Mutating a minibinder against a Corallococcus C2 domain-containing protein

Our starting design is a 66-residue minibinder with two helices and two strands, set against a C2 domain-containing protein from Corallococcus.

The target, possibly one domain of the full protein: MCHPAQQQCYTPTIRTKIQPLSATFAPHDPADDSDWDIDGSPPDAVVELICPNAQPAVSRSEEIESLTPRWTQGFCDVLSTDLLSMPIQFNVLDVDAIFDDKVASAQYQVTQEDLERGVLQFTGSSGLTSISFQLTTYYAQ

The starting binder: QYSARELRAMLARVEREENAEIAEMFAAGESTNEDFKAVGGGPFVAVDVAPFPRRLKALKRELRAQ

Co-folded model of the target and the binder:
């Protein structure tokens, strides 16, 4: 935004919120073709997001026991310029009282096209078959 | 043959080794999980974590038996 008479400009700060949205899991744990948990229940699904210069450094979702979890927590909120220049990392976990099992771990460099589309999508052929994140860009002034 | 304390120590060591392996794979910039893909066109590295749950499940089962 520029003031023509004073030749002064404002540079708005652009931020992006990255929210875990949903995932799908195969009906059995591919590691040994067994159920995800001993009692035959679906995975207790959690996403960890590690976003550039985020505070806190790791954003962790709520636990959802489902083959098709839909999350509402665990987002990060960062400068869009940082997001476009440094990758995100995410882990998908099957959580347990003793120890969390990693189901997926990946790094991805977000692009301007991703921000305009407003969604990140990843697909697999076994175990975690899909996961998506919502991207919401906004002006912070 | 292992006590609960020894099993918990083994689990902690496995976790540290897994996290170190994953960090090295990201630093190398090469995907080891060829089946996991990004739909978007940005640079993408996926780590094969399938071996880790098999080891951890066995150790956790043994711990619960105590």

Nothing here is measured; structures and binding effects alike are computational predictions.

The binder's strands form backbone hydrogen bonds with target S105, Q107 and T123, while binder F26, F36 and F44 cover the surface around target A106. Both helices reach the target loop bearing F99, and the second presents basic side chains to nearby aspartates. Every mutation is in the binder and is judged against the best design so far.

Round 1. Are F26->R and F44->L together likely to harm binding?

Prediction: Yes, severely. In the starting design, F26 on the first helix lies against target Q89 and S105 to Q107, and F44 on the second strand against A106, Y108 and F122. The variant cannot be placed reliably on the target. Lost aromatic packing is a plausible cause, though we cannot blame either mutation alone. We keep the starting design.

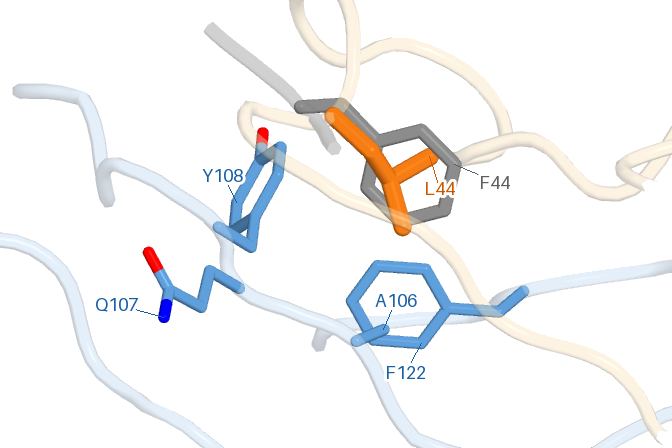
F44->L, with the old side chain gray, the new one orange, and target A106, Q107, Y108 and F122 blue. In every panel, a dashed line is a polar contact in that particular model; only those that persist from model to model count as bonds in the text.

Round 2. Would E30->R be preferred over the starting design?

Prediction: Yes, it should bind better, and we carry it forward. Neither side chain at this loop position keeps hold of the target. Elsewhere, binder E18 gains contact with target K102, and the F26 backbone hydrogen-bonds to target Q107. Reversing the charge may suit this acidic target, but that is an inference.

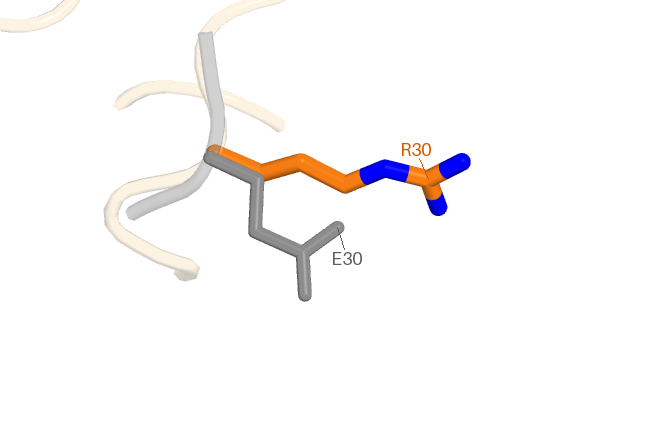
E30->R, with no target residue near enough to draw.

Round 3. Is R8->Y favourable or unfavourable for binding?

Prediction: Neither; it looks neutral. On the first helix, tyrosine rests against target I98, which arginine only grazes, but binder L56 loses target F99. The changes may cancel, and R8 stays.

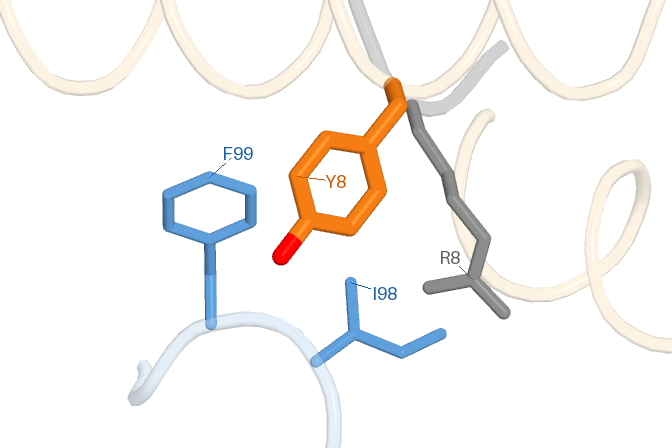
R8->Y beside target I98 and F99.

Round 4. What does R61->H do to affinity?

Prediction: Nothing meaningful. The second helix trades a salt bridge to target D32 for a glancing contact with I38, suggesting that this bridge contributes little. We keep R61.

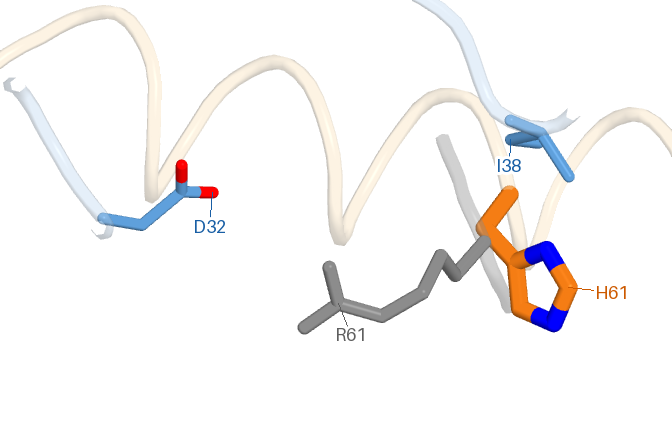
R61->H with target D32 and I38.

Round 5. Are E21->M and L56->M likely to hurt binding?

Prediction: No, they are likely to help, and both are kept. Position 21 on the first helix has no lasting target contact either way, while position 56 on the second meets target F99 before and after. Flexible methionine might fit that ring better, but the contacts neither explain the gain nor assign the credit.

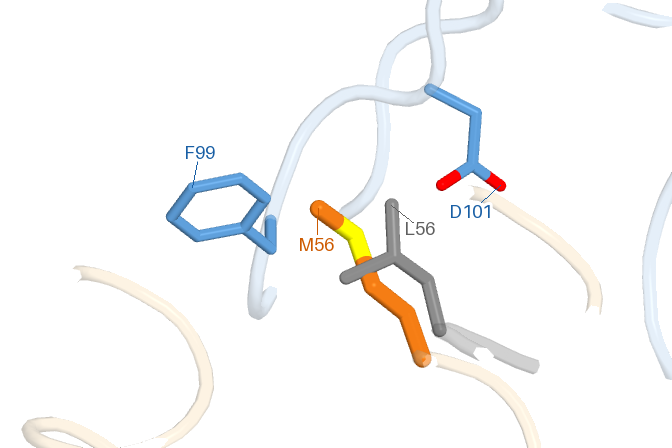
L56->M near target F99 and D101.

Round 6. Would E24->R engage the target better than the best design so far?

Prediction: No, the design with E24 should bind better, so it stays. Neither residue at this first-helix position holds the target. Binder F36 exchanges target L128 for S125, and binder P53 loses target D101, so the harm may be indirect. Added positive charge is evidently no general recipe.

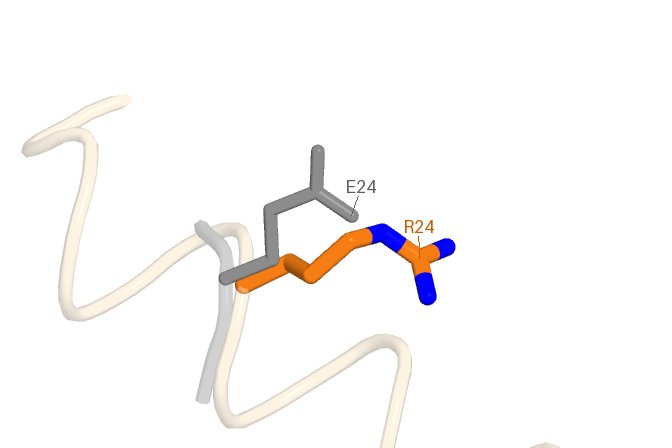
E24->R, with no target residue within drawing range.

Round 7. Does A12->V work for or against binding?

Prediction: Neither. Valine turns the first helix's faint touch on target F99 at this position into proper packing, perhaps too small an addition to matter. A12 remains.

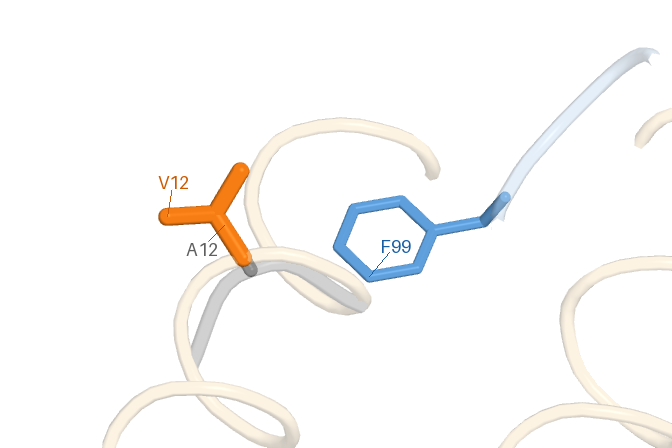
A12->V next to target F99.

Round 8. How does affinity respond to E15->L?

Prediction: It holds steady. Both side chains lean from the first helix onto target F99, suggesting that glutamate's carbon stem already does the job. Contacts elsewhere shift toward target S125 and away from L128 and A104. We retain E15.

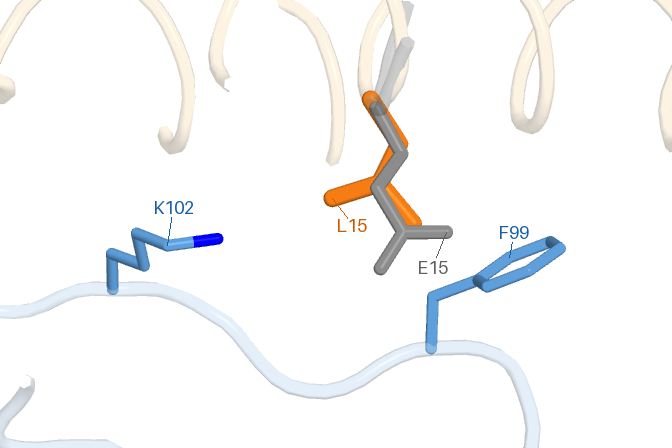
E15->L with target F99 and K102.

Round 9. Is A50->R likely to damage binding?

Prediction: No, it is probably neutral. Alanine on the second helix skims target A31, and arginine merely skims A31 and S126, finding no acidic partner. We leave A50 alone.

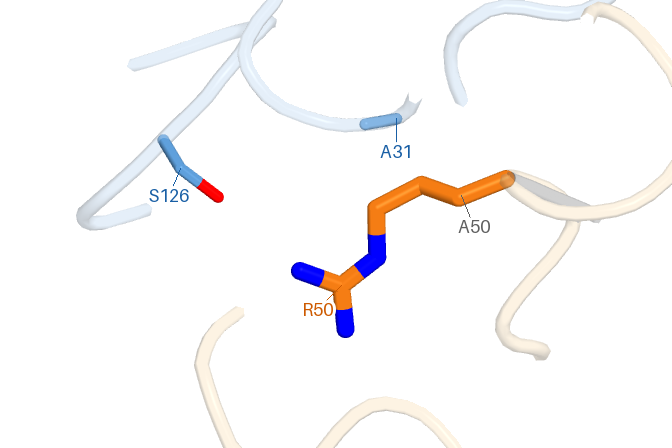
A50->R near target A31 and S126.

Round 10. Would E15->I with R54->M be preferred over the best design so far?

Prediction: No; neither design has the edge. Isoleucine preserves the contact with target F99. Methionine, on the second helix, still rests on target A31 but cannot supply arginine's hydrogen bond to its backbone, and binder V49 loses target A104. Neither mutation is kept.

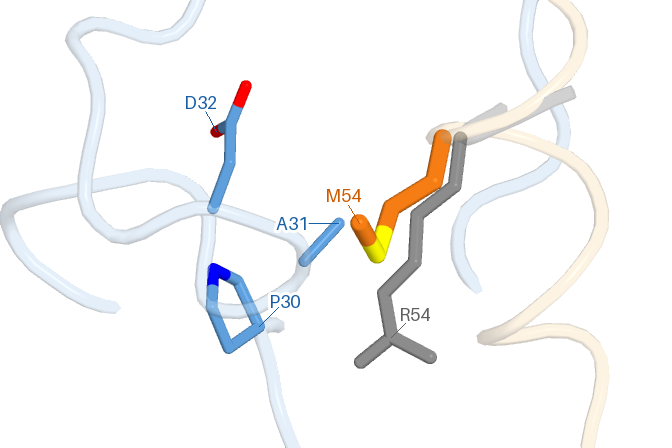
R54->M beside target P30, A31 and D32.

Round 11. Is P53->R favourable or unfavourable?

Prediction: Favourable, and we adopt it. Proline on the second helix contacts only target D101. Arginine reaches D29 and W36 as well, forming a salt bridge with D29 and a hydrogen bond to the target's K102 backbone. Its length and charge plausibly suit this acidic patch. Elsewhere, binder A12 gains target F99 and binder R61 engages target D32 and S34, while binder K60 and R64 release target I98.

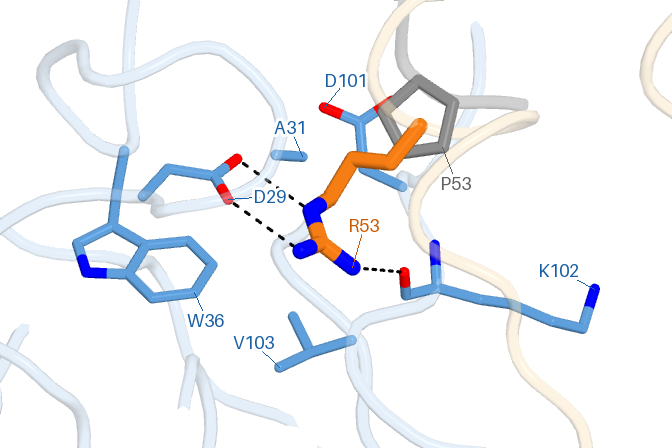
P53->R among target D29, W36, D101 and K102.

Round 12. What does E18->L do to affinity?

Prediction: Nothing appreciable. Leucine on the first helix still lies along target K102 but forfeits glutamate's salt bridge to it. Packing may matter more here than charge. E18 stays.

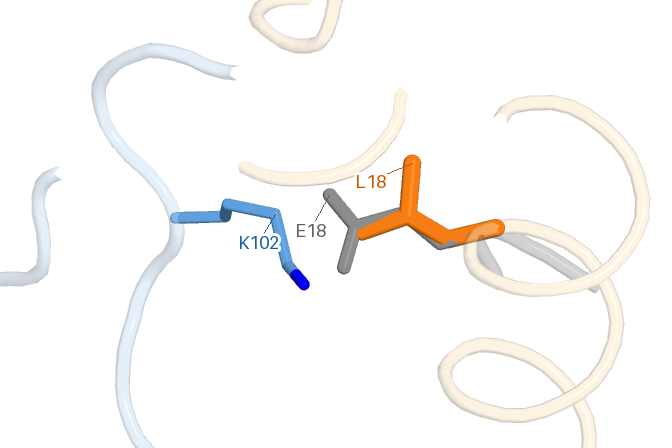
E18->L beside target K102.

Round 13. Are G40->S and P43->K likely to be harmful?

Prediction: No, likely neutral. In the loop between the strands, serine hydrogen-bonds to target Y108 and D114, which glycine hardly reaches. Lysine retains proline's backbone bond to target Q109 but loses its packing, and binder F26 loses its bond to target Q107. Gains may offset losses, and we take neither mutation.

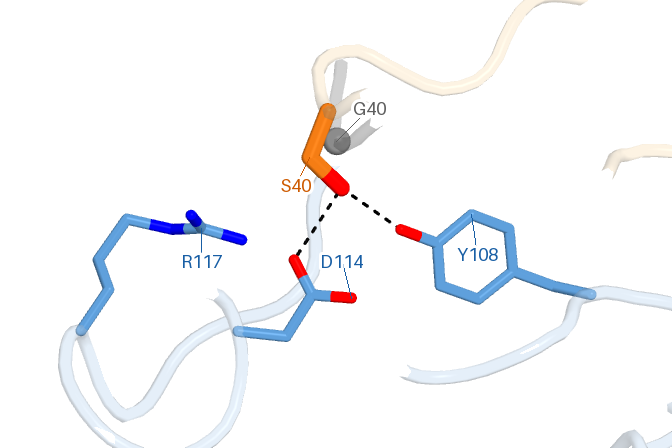
G40->S with target Y108, D114 and R117.

Round 14. Would the F44->V variant be preferred for engaging the target?

Prediction: No; the two should bind about equally. The smaller valine loses target A106 but still meets Y108 and F122, which may be enough. Nearby, binder P43 lets go of target Q109 while the G40 backbone bonds to target R117. We keep F44.

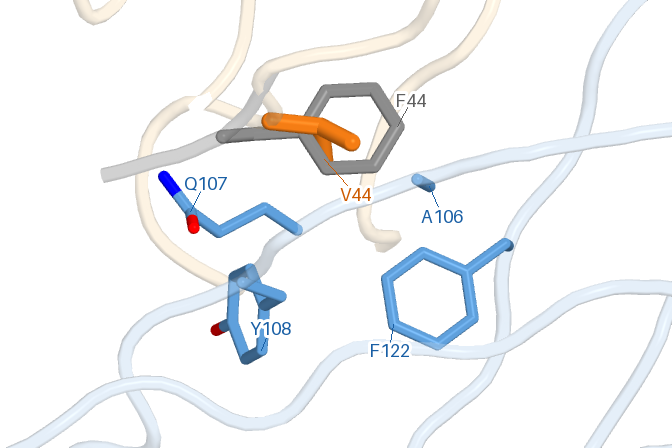
F44->V against target A106, Y108 and F122.

Round 15. Does R61->K help or hinder binding?

Prediction: Neither. Arginine bridges to target D32 and hydrogen-bonds to S34, whereas lysine finds no stable partner. As with histidine, those links appear dispensable. R61 remains.

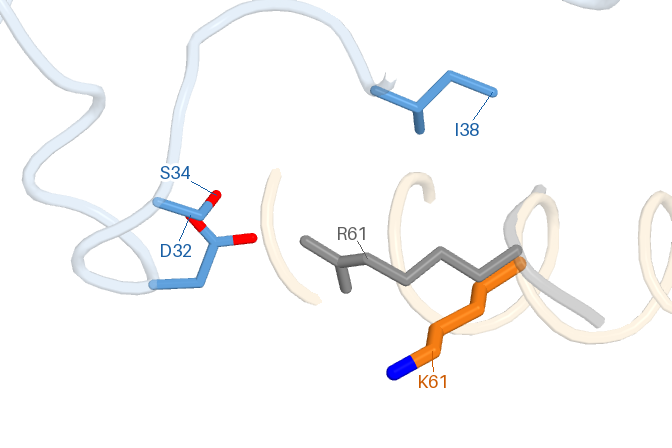
R61->K near target D32, S34 and I38.

Round 16. What happens to affinity with E18->Q?

Prediction: It stays much the same. Glutamine, like leucine, touches target K102 without a salt bridge, again suggesting that the charge is optional. We retain E18.

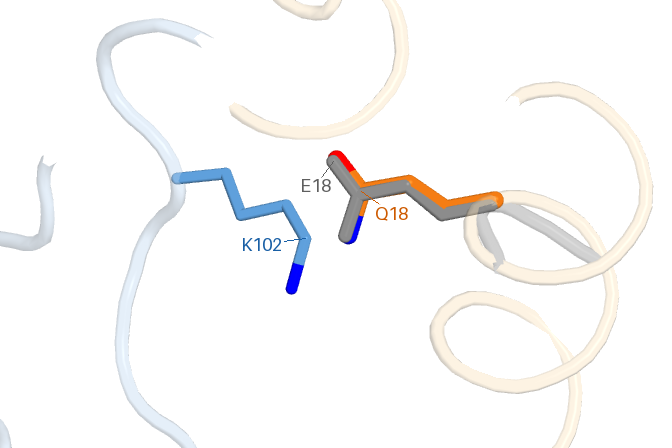
E18->Q next to target K102.

Round 17. Is K57->E likely to harm binding?

Prediction: No, it looks neutral. Lysine on the second helix forms salt bridges with target D29 and D32 and hydrogen bonds with S34 and the target's D35 backbone. Glutamate instead puts negative charge near target D29, D32 and D101. We would expect repulsion, so the contacts leave this tolerance unexplained. K57 stays.

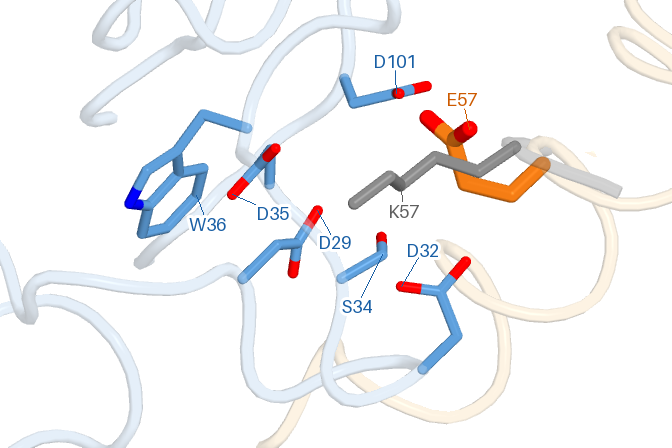
K57->E among target D29, D32, S34 and D101.

Round 18. Would F44->M be preferred over the best design so far?

Prediction: No; neither should bind better, and F44 stays. Like valine, methionine keeps target Y108 and F122 and gives up A106. This tolerance casts suspicion on F26->R in round 1, although that mutation is never tried alone.

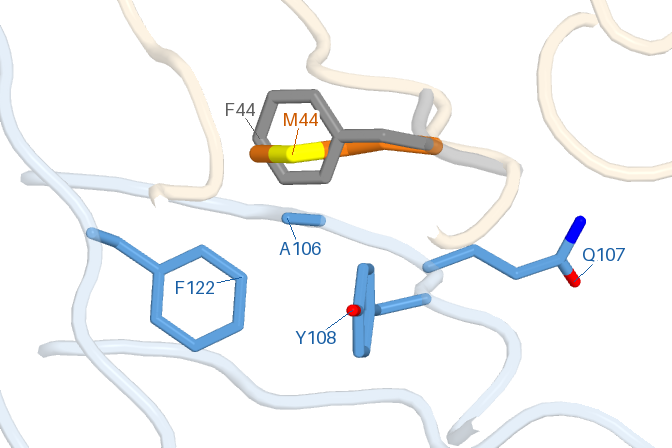
F44->M with target A106, Y108 and F122.

The best design overall carries E21->M, E30->R, P53->R and L56->M, and is predicted to bind far better than the start, with a confidently modelled interface.

Its sequence: QYSARELRAMLARVEREENAMIAEMFAAGRSTNEDFKAVGGGPFVAVDVAPFRRRMKALKRELRAQ

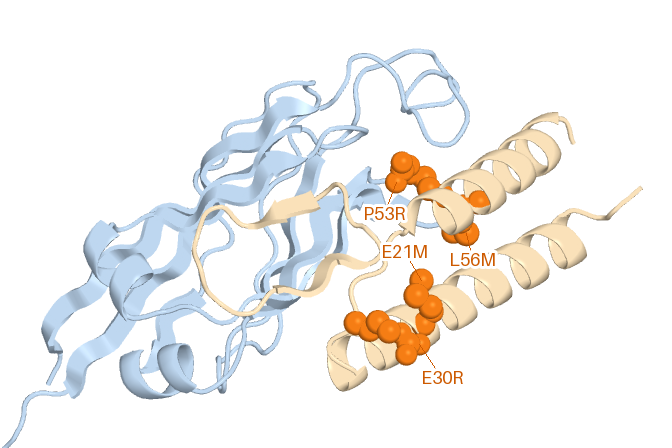
The final complex, with the target pale blue, the binder pale orange and the side chains changed from the start as orange spheres.

What, then, does this target want? The predictions favour a binder that pairs its backbone with the target's strands through K37, V39, V45 and V47, and covers the surface around target A106 and F122 with hydrophobic side chains. Phenylalanine serves at binder positions 26 and 36, though the latter is never varied, while 44 accepts phenylalanine, valine or methionine.

They also favour arginine at binder 53, reaching target D29 and D101, arginine at 30, and methionines at 21 and 56 taken together. Binder 15 and 18 seem to need only a side chain that can lie against target F99 and K102 respectively, and the salt bridges from binder 57 and 61 each look dispensable. Extra hydrophobic contact from binder 8 or 12 brings no predicted gain. What the predictions advise against is arginine at binder 24 and, above all, F26->R combined with F44->L.